# Reading a nanobody interface, one side chain at a time

We begin with a nanobody that sits against a bacterial polymerase beta nucleotidyltransferase domain-containing protein, using all three of its binding loops, the CDRs.

Here is the nanobody: QLQLVESGGGLVQAGGSMRLSCAASGSPSTFVSGWHRQAPGKQRELVAAILRDAPNYDDSVKGRFTISRDNTKNTVYLQMNSLKVEDTAVYYCARVSFDDATTRYWGQGTQVTVSS

And here is the target: MMDYVIAWKDRIRGDEEKRVKLFQEAMDAAIHAAQILVDEFGASKVYLFGSLLNIDDFTIHSDVDIAVEGLKVELYFKALNHIWAILPRGVGIDLVPLEDAGESLKAKIFEIGAILYEKRLAYP

Predicted structure:
């Protein structure tokens, strides 16, 4: 027995569950990407920004938006390829070198972004 | 907004050469300029990109393709030498801006056909 209202509610619930799962996978990938950038590519600091900052802003079409300090320009595409390999299917990456970002975008990242990884200084 | 216009595609014999051009007009500065291609039944793939003066190439085109730009004409080029039949695809230019948001711009695409 099928009720159109019940079928709609079940489909909406299923879509929301997929969205939440994808959000969790994308966040895990963003954290992993930050570790790669610092540990393998010599970056000094990694920020999360964009729709992953708040699950209510996230959609199944969202990208992982991360900004990076200290990534040498000649390593940008190698780093991008390594991160691409760990993303969930259907999720893209925006990798922003802070040194090349516009002032408006930098201001947003510094104001509302979240630090994912920061290389610790080897000082006392 | 940024508008991208590709030109230079067409039919060429294997072993031949061809240069694609991508002229941009509009206001946003671009951070990354690149070329992608899509063969029938395949996913679109990155072929070449340039970030400032640092080019990058897919392994399948290294040594044969060269990306370059002329900032005075706001134009990016893809010089394709030693073309192979497997290079046949629609080629799309792309640009990415990081000014106030991450924005991607795509051209309409230009067909490149390499005949044996």
């Amino acid at each position: 027995m099928m009720d159109y209202v019940i079928a709609w509610k079940d489909r909406i619930r299923g879509d929301e569950e997929k969205r939440v799962k994808l959000f969790q996978e994308a966040m895990d990938a963003a954290i992993h990407a930050a570790q790669i950038l610092v540990d393998e590519f010599g970056a000094s600091k990694v920020y999360l920004f964009g729709s992953l900052l708040n699950i209510d802003d996230f959609t199944i079409h969202s990208d992982v938006d991360i900004a990076v300090e200290g990534l040498k320009v000649e390593l940008y595409f190698k780093a991008l390829n390594h991160i691409w390999a760990i993303l969930p299917r259907g999720v893209g990456i925006d990798l922003v070198p802070l040194e090349d970002a516009g002032e408006s975008l930098k201001a947003k990242i510094f104001e509302i972004g979240a630090i994912l990884y920061e290389k610790r200084l080897a000082y006392p | 907004q940024l508008q991208l216009v590709e030109s230079g595609g067409g039919l060429v014999q294997a072993g031949g050469s061809m240069r694609l051009s991508c002229a941009a007009s509009g206001s946003p500065s671009t951070f990354v300029s690149g070329w992608h291609r899509q063969a029938p039944g395949k996913q679109r793939e990155l072929v070449a990109a340039i970030l400032r003066d640092a080019p990058n190439y897919d392994d399948s085109v290294k040594g044969r393709f060269t990306i370059s730009r002329d900032n005075t004409k706001n134009t990016v080029y893809l010089q394709m030498n030693s073309l192979k039949v497997e290079d046949t695809a629609v080629y799309y230019c792309a640009r990415v801006s990081f000014d106030d948001a991450t924005t991607r711009y795509w051209g309409q695409g230009t067909q490149v056909t390499v005949s044996s």

Every structure and outcome you will meet is computed, and none has been measured at the bench. A design that scores above another is one predicted to bind better. Numbering runs sequentially along each chain, with no antibody scheme.

Picture two neighbouring patches. On the first, the binder's V32 from CDR1 and A49, L51 and N56 from CDR2 gather around a hydrophobic helix face made of target V73, Y76 and F77. At its edge, binder F31 and R52 meet target D100. On the second, CDR3 lies across the target strand from I93 to P97 and uses its backbone to hydrogen bond with target G102, L105 and K108. This design is our running best for now.

## 1. L51K/N56P

Both substitutions fall in CDR2, where L51 rests against target V73, Y76 and F77, and N56 leans on F77. The variant scores far below the running best, and the prediction cannot place it reliably. Pushing a charged lysine into a hydrophobic patch is probably costly, and proline may distort the loop, but we cannot separate the two.

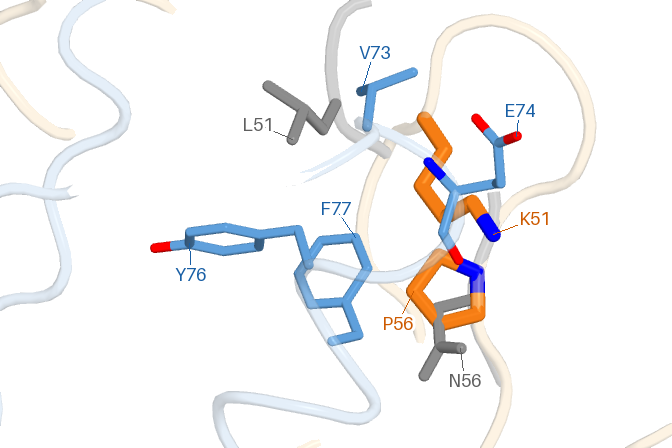
L51K/N56P is laid onto the earlier design's pose, with old side chains gray, new ones orange, and target V73, E74, Y76 and F77 blue. Here and below, any dashes link polar atoms that lie close in one sampled model; some don't hold up in repeat predictions, and the text doesn't count them.

## 2. L51Q/D100L

We replace the same helix-facing leucine, along with the binder's own D100, whose backbone hydrogen bonds to target K108. This pair lands far below the running best. No dependable pose emerges. Glutamine is plausibly too polar for the helix face, though the CDR3 substitution may contribute.

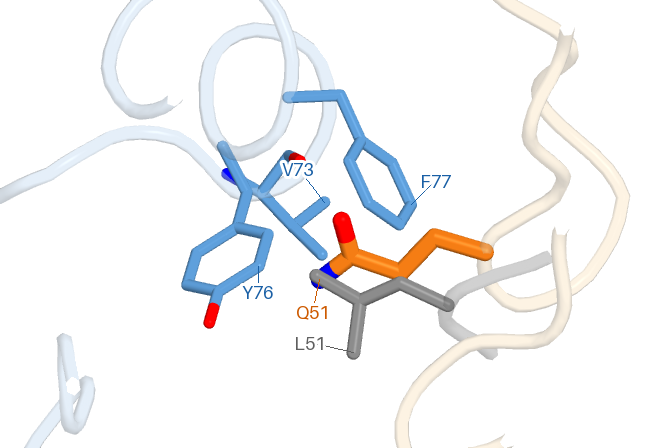
L51Q is shown beside target V73, Y76 and F77.

## 3. R52G

Now take a single substitution, at the CDR2 arginine that forms a salt bridge with target D100. It scores below the running best. Glycine makes no lasting contact, so the missing charge pair is the likely cause, perhaps together with a looser loop.

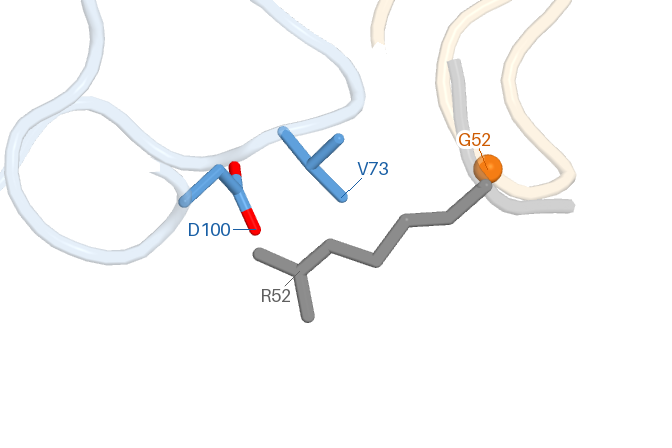
R52G appears with target V73 and D100.

## 4. N56L

Binder N56 lies against the ring of target F77, and we give it a hydrophobic side chain of similar size. The result is level with the running best, so asparagine stays. Leucine touches the same ring and nothing new, which suggests this contact does not depend on the amide.

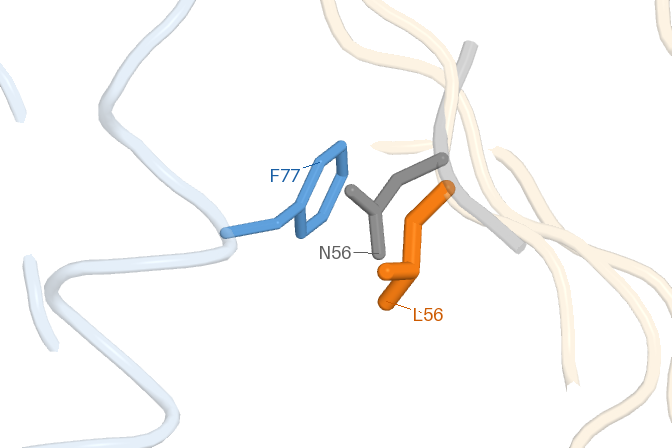
N56L is shown next to target F77.

## 5. F31L

Over in CDR1, F31 rests on target D100. With leucine there, the design scores about the same, and we keep phenylalanine. The contact survives, so an aromatic ring seems unnecessary for it.

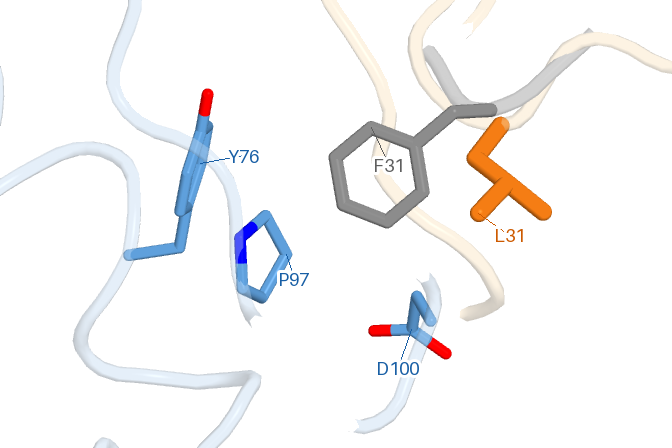
F31L is drawn with target Y76, P97 and D100.

## 6. L51W/F98N

This trial involves both patches. Binder L51 covers the helix face, while F98 in CDR3 sits on target V96 and P97 and shares a backbone hydrogen bond with target G102. The variant comes in below the running best, with its placement uncertain. Tryptophan may crowd the helix, and a small polar asparagine may cover the strand poorly. Either could account for the result.

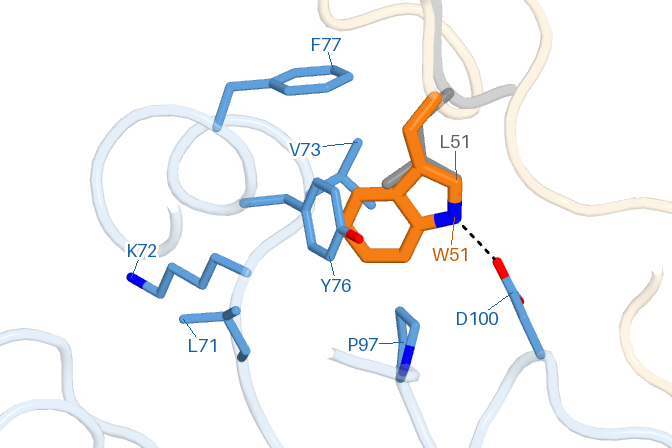
L51W is shown among target residues including V73, Y76, F77 and P97.

## 7. L51W/R52Y

Here two aromatics enter CDR2, replacing the leucine on the helix face and the arginine paired with target D100. Together they score below the running best. The prediction settles on no clear arrangement. Tyrosine cannot form a salt bridge, and losing arginine was already costly alone, so we cannot assume that tryptophan is to blame.

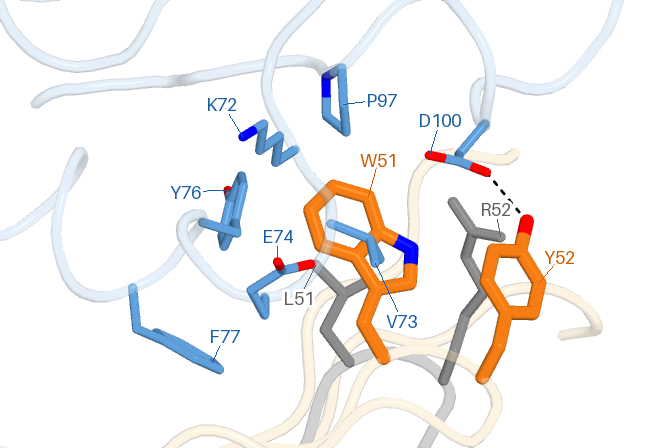
L51W/R52Y appears with target residues including V73, Y76, F77 and D100.

## 8. F98W

Back in CDR3, we enlarge the ring that sits on target V96 and P97. This scores far above the running best and takes its place.

Tryptophan keeps those contacts and the backbone hydrogen bond to target G102, and it also reaches target Y76 and D100. The broader ring probably fills the space between the two patches more completely. Notice that the gain comes even though binder R104 loses its hydrogen bond to the backbone of target I93 and its salt bridge with target D94.

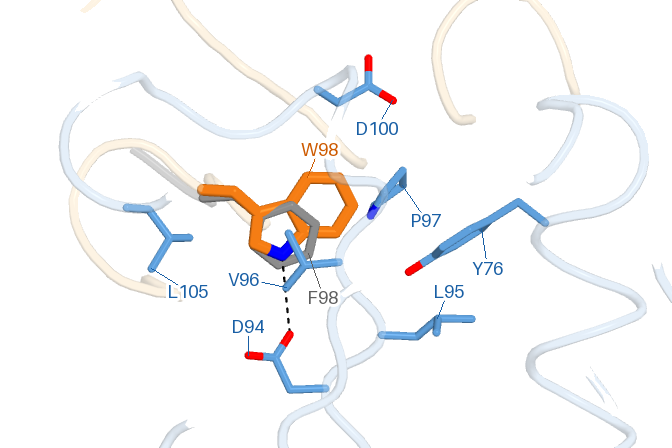
F98W is shown with target residues including Y76, V96, P97 and D100.

## 9. I50W/R52W

With W98 carried forward, we return to CDR2. I50 only grazes target F77, while R52 now touches target V73 as well as pairing with target D100. The double substitution falls far below the running best.

W50 finds no stable partner, W52 spreads over target V73, Y76, P97 and D100, and the nanobody shifts. Its framework residues H36 and R44 meet target W84, and its L46 meets F77, while binder F31, V32 and L51 each lose a contact. The new contacts apparently cannot repay a lost salt bridge and a disturbed fit.

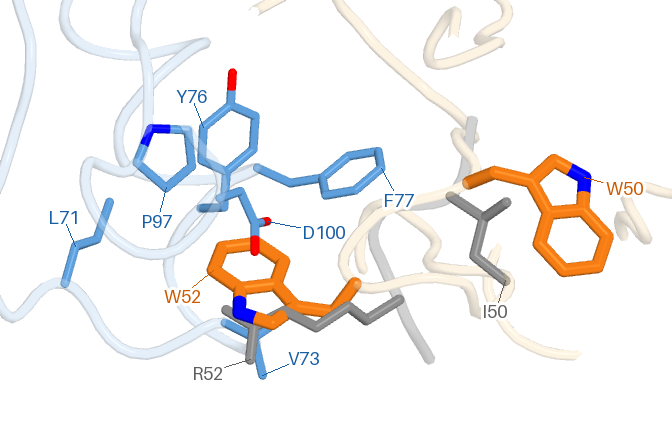
I50W/R52W is drawn with target residues including V73, Y76, F77, P97 and D100.

## 10. L51F

This time binder L51, on target V73, Y76 and F77, changes alone. The variant scores on a par with the running best, and leucine stays. Phenylalanine holds those contacts and extends to target P97 and D100. So the position accepts another hydrophobic side chain, although the contacts do not explain why the extra reach brings no benefit.

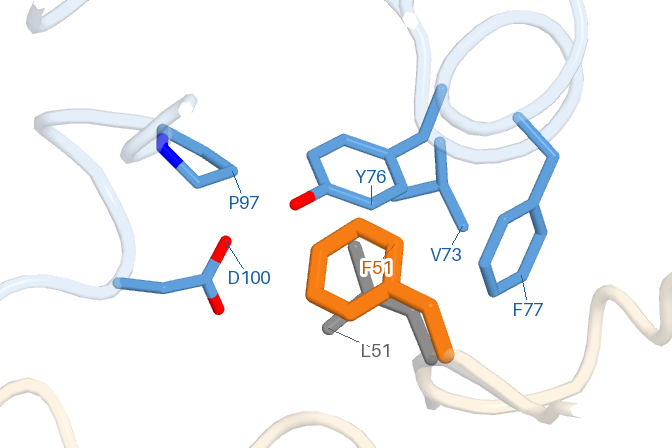
L51F appears with target V73, Y76, F77, P97 and D100.

## 11. T102H

In CDR3, T102 both touches target D94 and hydrogen bonds to it. Histidine puts the design below the running best. Both interactions persist, so the contacts offer no explanation. The larger ring may simply fit less comfortably.

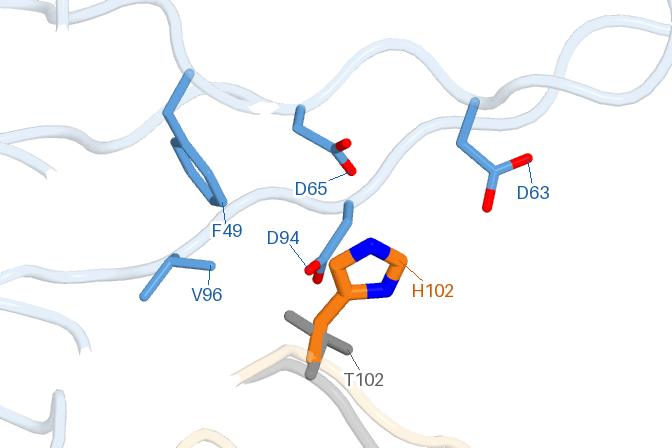
T102H is shown with target F49, D63, D65, D94 and V96.

## 12. V32L/T102V

We lengthen binder V32, which touches target F77, and swap the hydroxyl of binder T102, the partner of target D94, for a methyl group. The pair scores above the running best, and both substitutions are carried forward.

L32 stays on F77. V102 gives up the hydrogen bond but still touches D94 and adds target F49. Elsewhere, binder R104 regains its salt bridge with D94, and W98 loses touch with target Y76. A better hydrophobic fit is a reasonable reading, but neither substitution can claim the credit alone.

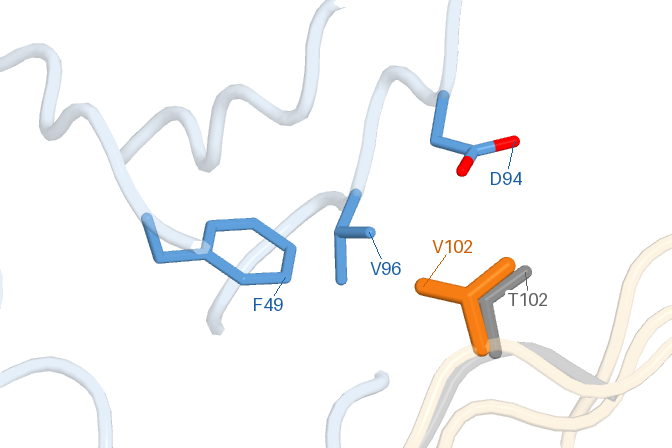
T102V is drawn beside target F49, D94 and V96.

## 13. A54V/P55T

Further along CDR2, A54 touches target V73, and P55 just brushes target F77. Changing both leaves the design about even with the running best, so neither is kept. V54 extends to target E74 and F77, while T55 remains marginal. These additions may be too peripheral to matter.

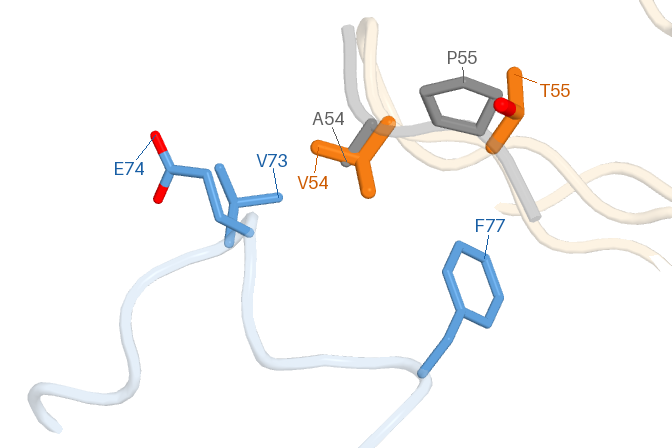
A54V/P55T appears with target V73, E74 and F77.

## 14. R52L/W98F

Binder R52 touches target V73 and pairs with target D100. Binder W98 now covers target V96, P97, D100 and A101. With both replaced, the design scores far below the running best.

L52 keeps V73 but has no salt bridge. F98 retains the backbone hydrogen bond to target G102 but no longer reaches target D100. Both losses probably count, since the single substitutions favored arginine over glycine and tryptophan over phenylalanine.

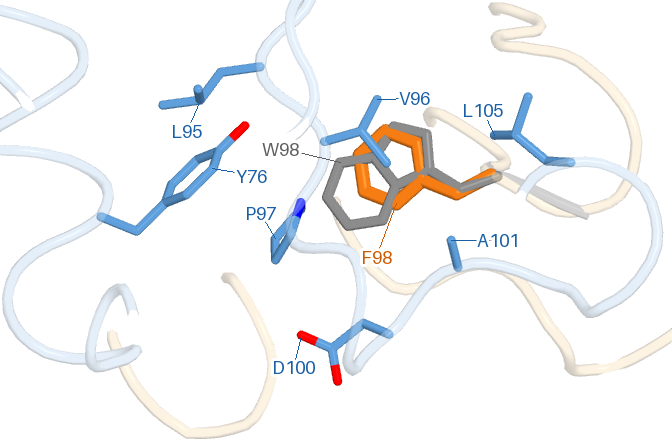
W98F is shown with target residues including V96, P97, D100 and A101.

## 15. L32D

Next, aspartate replaces the CDR1 leucine that leans on target F77. The variant ends up far below the running best. D32 holds no consistent contact, binder A54 leaves target V73, and framework L46 comes against target Y76, F77 and L80. A carboxylate likely resists shedding its water beside an aromatic ring, and the interface seems to rearrange in response.

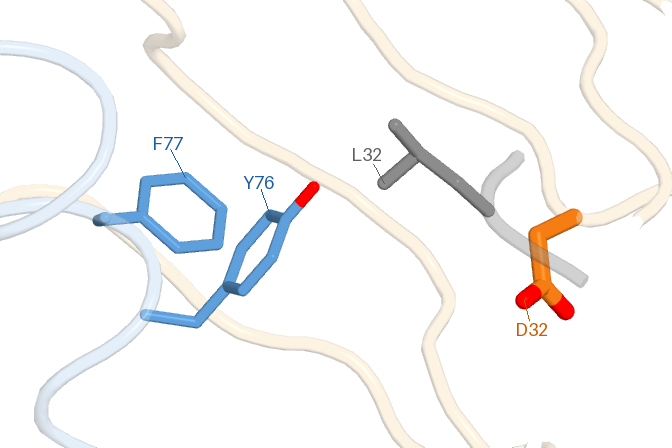
L32D is drawn with target Y76 and F77.

## 16. F31P/P55T

Here CDR1 gains a proline and CDR2 gives one up. In the running best, F31 has no persistent contact, and P55 only skims target F77. This variant scores above the running best and replaces it.

P31 rests on target D100, T55 still hardly meets F77, and binder A54 now reaches that ring. Proline may hold CDR1 in a helpful shape. P55T brought no gain alongside A54V, which hints at F31P, but neither substitution is tested alone.

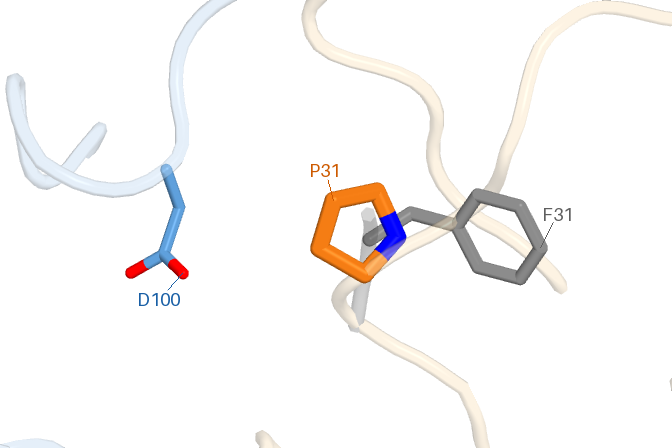
F31P is shown beside target D100.

## The overall best

That leaves F31P/V32L/P55T/F98W/T102V as our overall best. It scores far above the starting design, and its interface is predicted with confidence.

Its sequence is: QLQLVESGGGLVQAGGSMRLSCAASGSPSTPLSGWHRQAPGKQRELVAAILRDATNYDDSVKGRFTISRDNTKNTVYLQMNSLKVEDTAVYYCARVSWDDAVTRYWGQGTQVTVSS

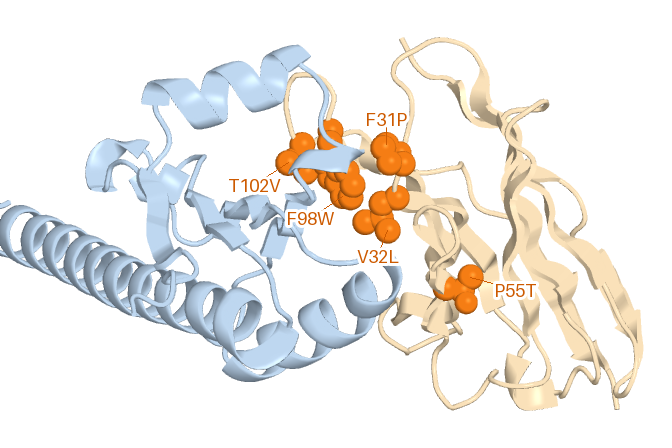
The whole final complex shows the target in pale blue and the binder in pale orange, with side chains that differ from the start as orange spheres.

## What this target wants

The predictions favor a broad aromatic at binder position 98, with tryptophan covering target V96, P97 and D100. That is the clearest gain from a single substitution. They also favor arginine at binder position 52, paired with target D100, since every variant without it scores below its running best.

Against the helix face of target V73, Y76 and F77, they favor hydrophobic side chains: leucine at binder position 32 and leucine or phenylalanine at 51, with A49, A54 and N56 completing the cover. Positions 54 to 56 allow some variety. In CDR3, the favored design keeps the backbone hydrogen bonds from positions 98 to 100, sets a compact valine at 102 against target F49 and D94, and pairs R104 with target D63 and D94. The gains with V102, L32 and P31 come only from paired substitutions, so hold those preferences more loosely.

For predicted binding, avoid a negative charge at binder position 32, histidine at 102 and the loss of R52. Be wary, too, of polar side chains at 51 or 98, proline at 56 and several bulky aromatics together in CDR2. And do not judge a side chain by how much it touches, because here the predictions favor chemistry that suits the patch over extra contact alone.